Editing a nanobody against a RelE/ParE family toxin

The target was a type II toxin-antitoxin system RelE/ParE family toxin from Levilactobacillus parabrevis.

Target sequence: MEFQYYDWEEFKRFLNSLPNKDATELTELIFKIQKVGFSFSAKQQWIKKLSQNLYEIRSRRANNIQRVVYFHVENHIFVISHGFTKKTNKIPLHEINKAKRRKVIYLTRKDLHND

Starting nanobody, numbered sequentially along the chain: QVQLQESGGGLVMTGGSLRLSCAVSGRTSDVLAVAWFRQAPGKEREFVSGMILVVSSTYSADSVKDRFTISRDKTKNTVYLQMNSLKPEDTAVYYCAAAGPNGIFEIPDPNSYKYWGQGTQVTVSS

Predicted complex (target, then binder):
């Protein structure tokens, strides 16, 4: 699995808003998922399917629960939409909708350029 | 584009110290990580020490982790390698390298790094 970032500057701001140990753990988890791939990561419960072609990376550290939402593009290429801190047991609908909008925009733009 | 310029190499006696500098310029916001690699004559390029900039985490090869320290000065966009207790086997050309956020990334893997400096010679004499 190879991750790309929909908005790298936004993702950096998210990481900088976290405690250093939380940000480090999430970053290292992203690198590990890329190395070991989908099947092993799913077995470890590091990733979960949210809906059609929408997935989350699940990082847990003590009282803080980090989530990163991503989607598949083609082959081994995946795009990270964004990250957020989960404050309840449910992912807020606006975070899911943000990722769905970014997925549509990205895939539509990619198809237009490839035609 | 990202440009890297090493400095601080030279000749030093066994047991001495040097500090290498890597000045990072260009699209510095696109840099995920900076690392030092070294290459001795007739050997392959090897990982020395690296830093993931956004989280400021550091990593070092086992052979140097007790003697070398990587750090940075955010205000100067500069990464440093402090090398203490130098040994003749540390003699090499030292390269600074940078990786962008996209693609498969492993800290010690030179193929993860898109941008490279021209290198600086470190020579440790008996």
């Amino acid at each position: 699995m190879e991750f790309q970032y929909y908005d790298w500057e936004e993702f950096k701001r998210f990481l900088n808003s976290l405690p250093n140990k939380d940000a480090t753990e999430l970053t290292e988890l992203i690198f590990k998922i890329q190395k070991v791939g989908f099947s092993f990561s799913a077995k470890q419960q590091w990733i979960k399917k949210l809906s059609q072609n929408l997935y989350e990376i699940r990082s847990r550290r003590a009282n803080n629960i980090q989530r990163v939402v991503y989607f598949h593009v083609e082959n081994h290429i995946f795009v990270i939409s964004h990250g957020f801190t989960k404050k309840t047991n449910k992912i807020p609908l606006h975070e899911i909708n943000k990722a769905k909008r970014r997925k549509v925009i990205y895939l539509t733009r990619k198809d237009l350029h490839n035609d | 584009q990202v440009q890297l310029q090493e400095s601080g190499g030279g000749l030093v006696m066994t047991g001495g110290s040097l500090r290498l500098s890597c000045a990072v310029s260009g699209r510095t916001s696109d840099v995920l990580a900076v690392a030092w690699f070294r290459q001795a004559p007739g050997k392959e390029r090897e990982f020395v020490s690296g830093m993931i900039l956004v989280v400021s985490s550091t990593y070092s090869a086992d052979s140097v982790k007790d003697r070398f320290t990587i750090s940075r000065d955010k205000t100067k966009n500069t990464v440093y390698l402090q090398m203490n207790s130098l040994k003749p086997e540390d003699t090499a050309v030292y390269y600074c390298a940078a990786a962008g956020p996209n693609g498969i990334f492993e800290i010690p893997d030179p193929n993860s790094y898109k941008y490279w400096g021209q290198g600086t010679q470190v020579t440790v004499s008996s």

Every structure and binding effect here was computed, not measured.

The first mutant put isoleucine in place of Val54 in the nanobody's CDR2 loop and was predicted to bind worse than the starting design, the initial reference. Both side chains rested against the target's Lys12 and Leu15, so the extra carbon added bulk without finding a new partner.

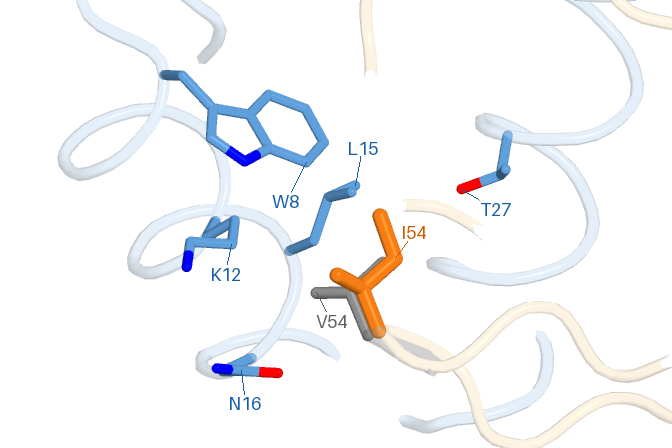
Isoleucine (orange) in place of Val54 (gray), with target residues including Lys12 and Leu15 in blue. Dashes in these pictures mark polar contacts in a single prediction; the text follows the consensus of the predictions, so the two can differ.

With phenylalanine in place of Ile52, also in CDR2, predicted binding was far worse. Isoleucine had leaned on the target's Phe31, whereas the mutant could not be placed reliably on the target. The rigid ring may have been too large.

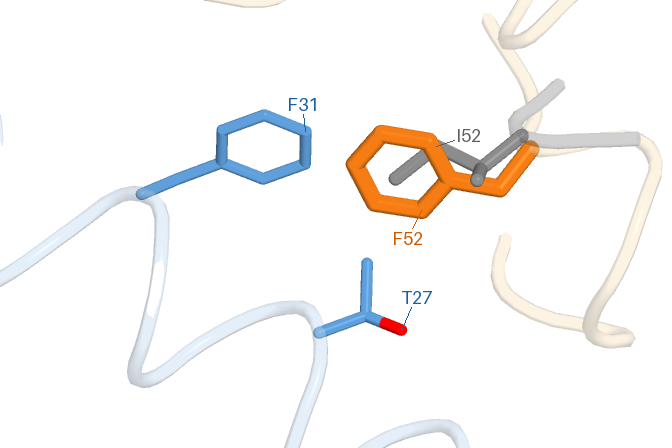
Phenylalanine in place of Ile52, beside the target's Thr27 and Phe31.

Threonine in place of Ile52 was also predicted to bind far worse, again without a dependable model of the complex. Threonine branches like isoleucine but is smaller and polar, suggesting that the target's Phe31 needed a sufficiently hydrophobic neighbor.

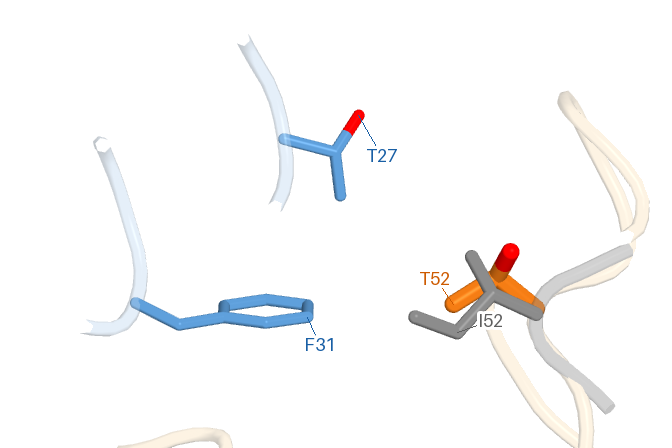
Threonine in place of Ile52, beside the target's Thr27 and Phe31.

In CDR3, leucine in place of Pro101 made predicted binding much worse. Proline had sat against the target's aromatic Tyr5 and Trp8. The mutant's binding position was uncertain, but proline restricts the backbone, and losing it may have loosened the loop.

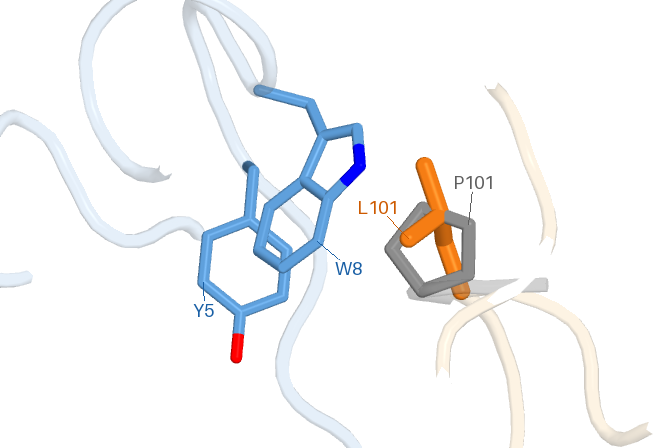
Leucine in place of Pro101, with the target's Tyr5 and Trp8.

A mutant with methionine in place of Ser57 in CDR2 was predicted to bind far worse. Serine had only grazed the target's Thr24. No convincing arrangement emerged for the mutant, so crowding by the longer side chain remained a guess.

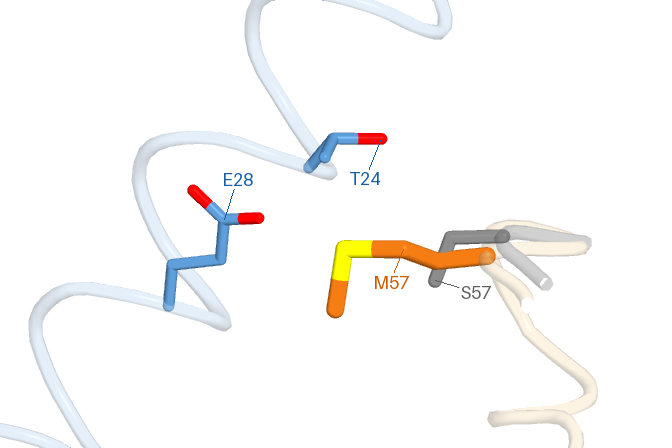
Methionine in place of Ser57, near the target's Thr24 and Glu28.

Aspartate in place of Glu106 in CDR3 was predicted to bind better, and this mutant became the reference. Either acid lay against the target's Lys35 and formed a salt bridge with it. The shorter aspartate may have given up less freedom in holding that charge pair. The contacts alone did not explain the gain, especially as a backbone hydrogen bond between the nanobody's Gly103 and the target's Phe3 disappeared.

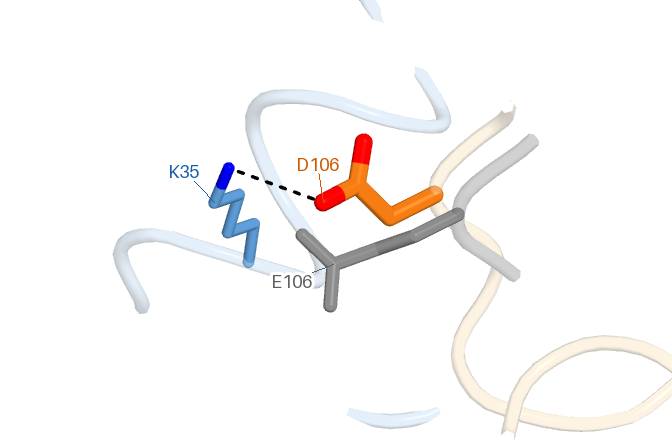
Aspartate in place of Glu106, with the target's Lys35.

On this new reference, aspartate in place of Asn102 in CDR3 gave far worse predicted binding. Aspartate kept asparagine's contact with the target's Gln4 and made a hydrogen bond to the backbone of its Tyr5. The loss might instead have reflected the cost of drawing a negative charge out of water and into the interface.

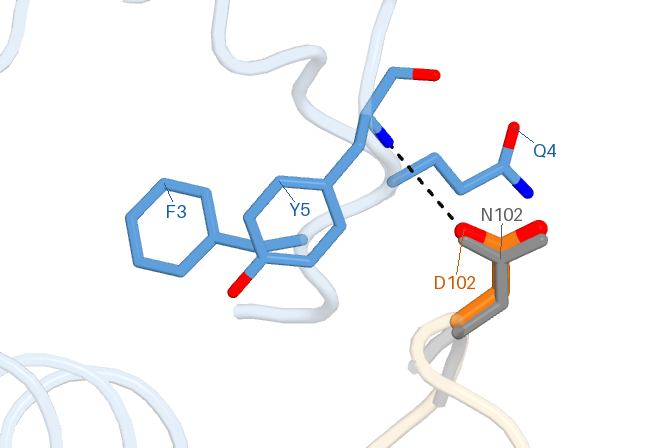
Aspartate in place of Asn102, alongside the target's Phe3, Gln4 and Tyr5.

Isoleucine in place of Leu32 in CDR1 was predicted to bind much worse. Both isomers touched the target's Trp8 and Phe31, and the nanobody's Ile52 even gained contact with the target's Thr27. Branching closer to the backbone may have fitted the two rings less well, though the contacts did not show this.

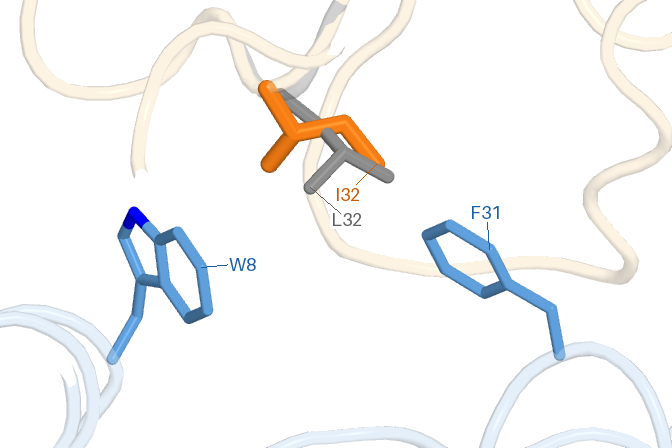
Isoleucine in place of Leu32, with the target's Trp8 and Phe31.

With valine in place of Ile104 in CDR3, the nanobody was predicted to bind better, so Val104 joined Asp106 in the reference. The smaller side chain still met the target's Glu2. Elsewhere, the nanobody's Gly103 recovered its backbone hydrogen bond with the target's Phe3, and the backbone of the nanobody's Val55 gained one to the target's Asn20. Trimming a carbon perhaps let the loops settle more favorably.

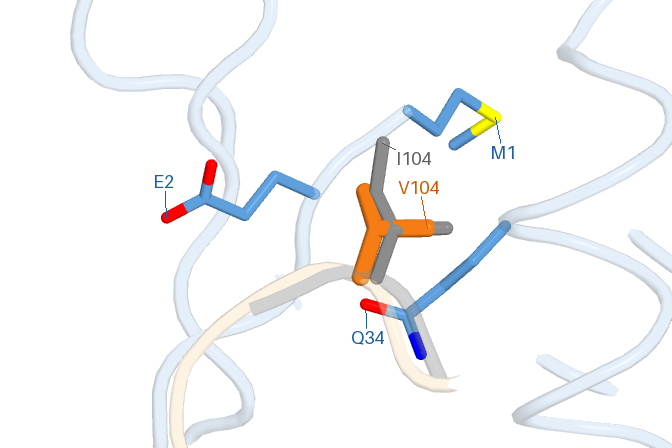
Valine in place of Ile104, near the target's Met1, Glu2 and Gln34.

Glutamate in place of Gly103 in CDR3 left predicted binding far worse. Glycine had paired backbone to backbone with Phe3 on a target strand, while the mutant yielded no trustworthy complex. A side chain may have obstructed that approach, or its charge may have been repelled by the target's Glu2.

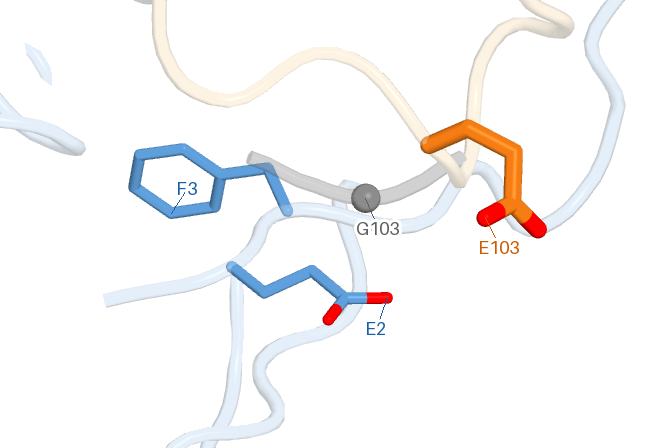
Glutamate in place of Gly103, beside the target's Glu2 and Phe3.

Back in CDR2, tyrosine in place of Ile52 was predicted to bind far worse. It kept the contact with the target's Phe31 and reached Glu28 too. New hydrogen bonds joined the nanobody's Ser57 and Gly103 backbone to the target's Thr24 and Gln34, respectively. These additions did not account for the outcome, but the earlier edits here suggested a preference for isoleucine's size and nonpolar character.

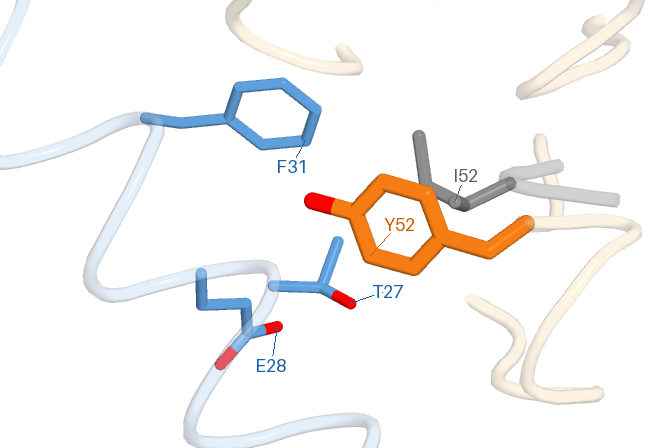
Tyrosine in place of Ile52, with the target's Thr27, Glu28 and Phe31.

Putting phenylalanine in place of Leu32 in CDR1 made predicted binding much worse. The ring retained leucine's target partners, Trp8 and Phe31, and added Thr27. Together with the isoleucine mutant, this implied that leucine's particular shape mattered beyond being hydrophobic.

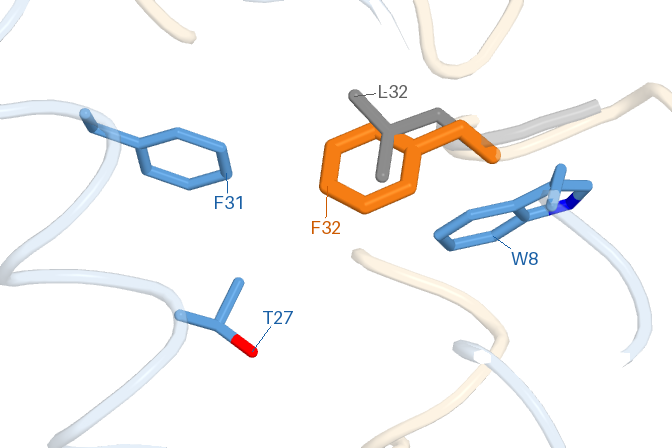
Phenylalanine in place of Leu32, with the target's Trp8, Thr27 and Phe31.

Asparagine in place of Ser29 in CDR1 was predicted to bind about as well as the reference and was not carried forward. Serine's hydrogen bond to the target's Glu9 gave way to simple contact, while the backbone hydrogen bonds to the target's Trp8 and Lys12 remained. The backbone probably did most of the work here.

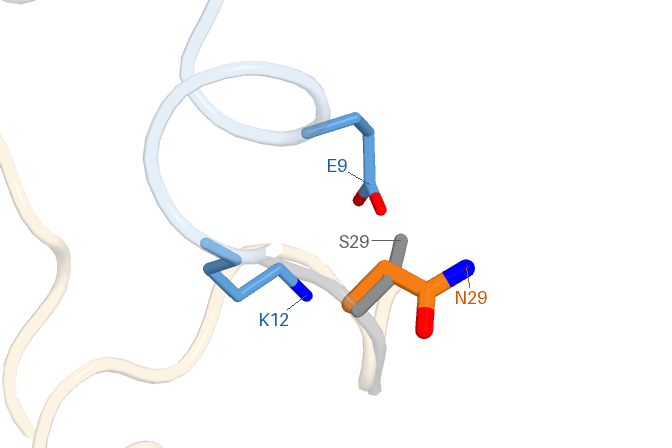
Asparagine in place of Ser29, near the target's Glu9 and Lys12.

The mutant with leucine in place of Phe105 in CDR3 was predicted to bind far worse. Leucine still touched the target's Phe31, and the nanobody's Ile52 picked up the target's Thr27. However, the nanobody's Val55 and Gly103 lost their backbone hydrogen bonds to the target's Asn20 and Phe3. Contact between the two aromatic rings may have helped seat both loops.

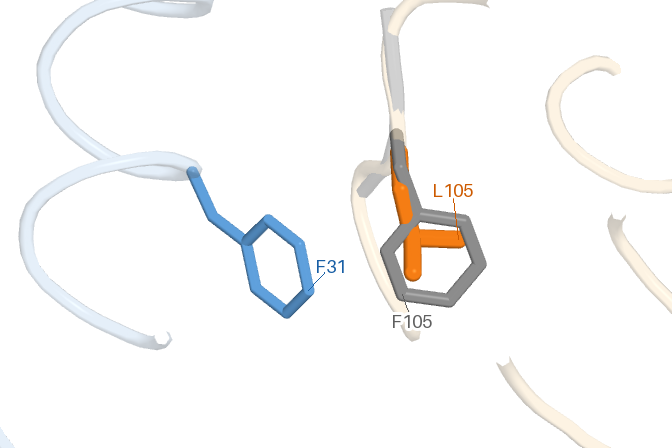
Leucine in place of Phe105, beside the target's Phe31.

Tryptophan in place of Ser57 in CDR2 led to far worse predicted binding. Where serine had scarcely reached the target's Thr24, tryptophan pressed against both Thr24 and Glu28. The nanobody lost the hydrogen bonds from its Tyr59 to the target's Glu28 and from its Val55 backbone to the target's Asn20. As with methionine, a large side chain seemed to disturb the fit.

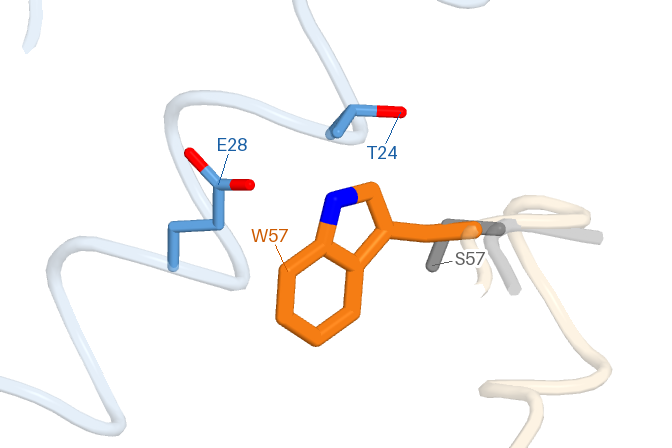
Tryptophan in place of Ser57, with the target's Thr24 and Glu28.

Phenylalanine in place of Ile52 came up again, now alongside Val104 and Asp106, and was predicted to bind far worse. This time the complex could be modelled, with the ring against the target's Thr27 as well as Phe31. The hydrogen bond to the target's Asn20 shifted from the nanobody's Val55 backbone to that of Ser56, and the nanobody's Asn102 lost its bond to the target's Tyr5 backbone. Making room for the ring apparently disturbed other parts of the interface.

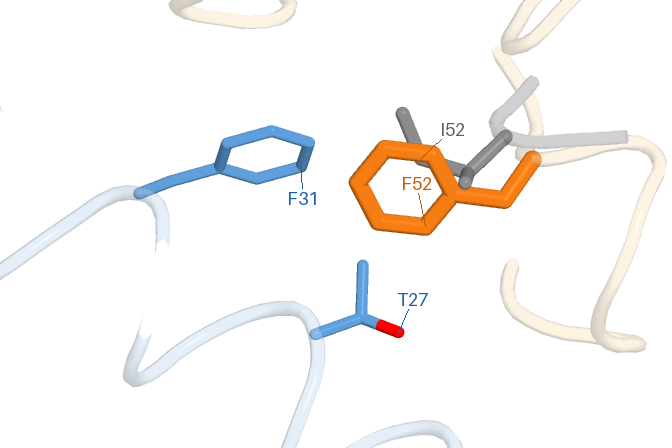
Phenylalanine in place of Ile52, shown with the target's Thr27 and Phe31.

With glycine in place of Asn102 in CDR3, predicted binding was worse. Asparagine had rested on the target's Gln4 and hydrogen bonded to its Tyr5 backbone, whereas glycine merely brushed Phe3, Gln4 and Tyr5. Considered with the aspartate mutant, this suggested that the strand favored a neutral, polar side chain.

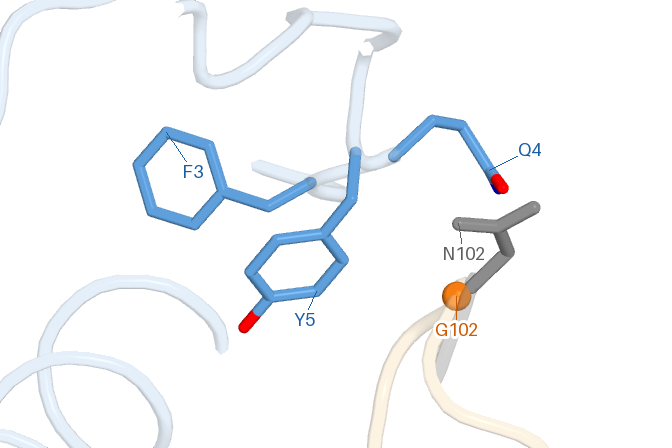
Glycine in place of Asn102, alongside the target's Phe3, Gln4 and Tyr5.

Tyrosine in place of Val55 in CDR2 was predicted to bind much worse. It kept valine's contacts with the target's Ala23 and Thr24, and both touched and hydrogen bonded to Thr27. Its backbone, however, no longer bonded to the target's Asn20, perhaps because the ring displaced the loop along the helix.

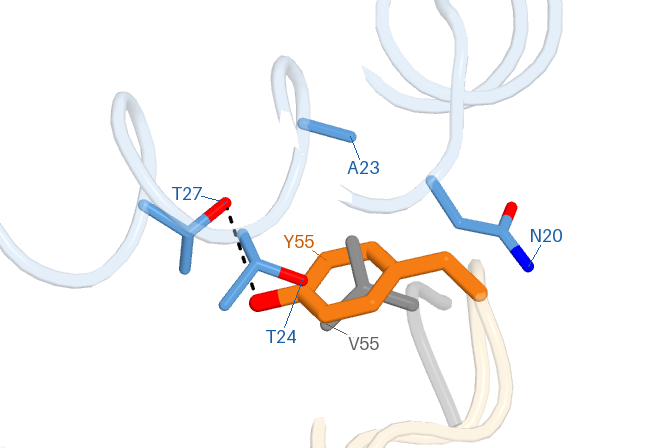
Tyrosine in place of Val55, with the target's Asn20, Ala23, Thr24 and Thr27.

The best design overall carried valine in place of Ile104 and aspartate in place of Glu106. It was predicted to bind far better than the starting nanobody, and its interface was modelled with confidence.

Final sequence: QVQLQESGGGLVMTGGSLRLSCAVSGRTSDVLAVAWFRQAPGKEREFVSGMILVVSSTYSADSVKDRFTISRDKTKNTVYLQMNSLKPEDTAVYYCAAAGPNGVFDIPDPNSYKYWGQGTQVTVSS

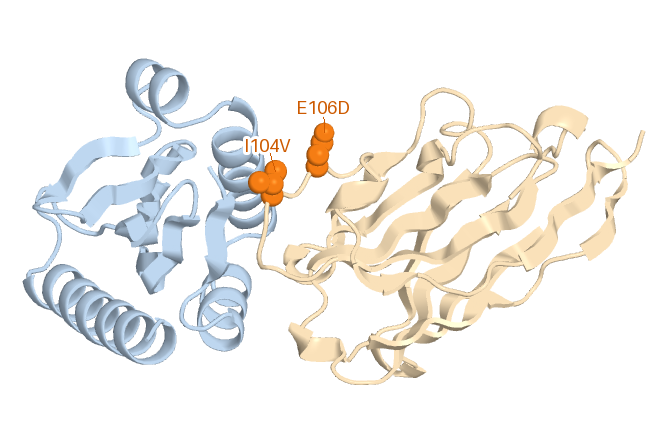
The final complex, with the target in pale blue, the nanobody in pale orange and the edited side chains, Val104 and Asp106, as orange spheres.

Against this target, the predictions favored closely fitted nonpolar side chains: the nanobody's Leu32, Ile52 and aromatic Phe105 around the target's Phe31, with Leu32 and Pro101 against the target's Trp8. Along the target's helices, they favored compact nanobody residues in Val54, Val55 and Ser57, with Tyr59 free to hydrogen bond to the target's Glu28. The target's strand from Glu2 to Tyr5 was best matched by a neutral Asn102, an unobstructed Gly103 backbone and a small Val104, and its Lys35 by the short acid Asp106. The nanobody's Ser29 tolerated another small polar residue.

The edits to avoid, by these predictions, were added bulk in CDR2, a small polar residue at nanobody position 52, negative charge at 102 or 103, removal of the side chain at 102, and reshaping of Leu32, Pro101 or Phe105. Larger side chains often reached more of the target yet were predicted to bind worse. What the predictions favored was shortening positions 104 and 106 by one carbon each while keeping their chemistry.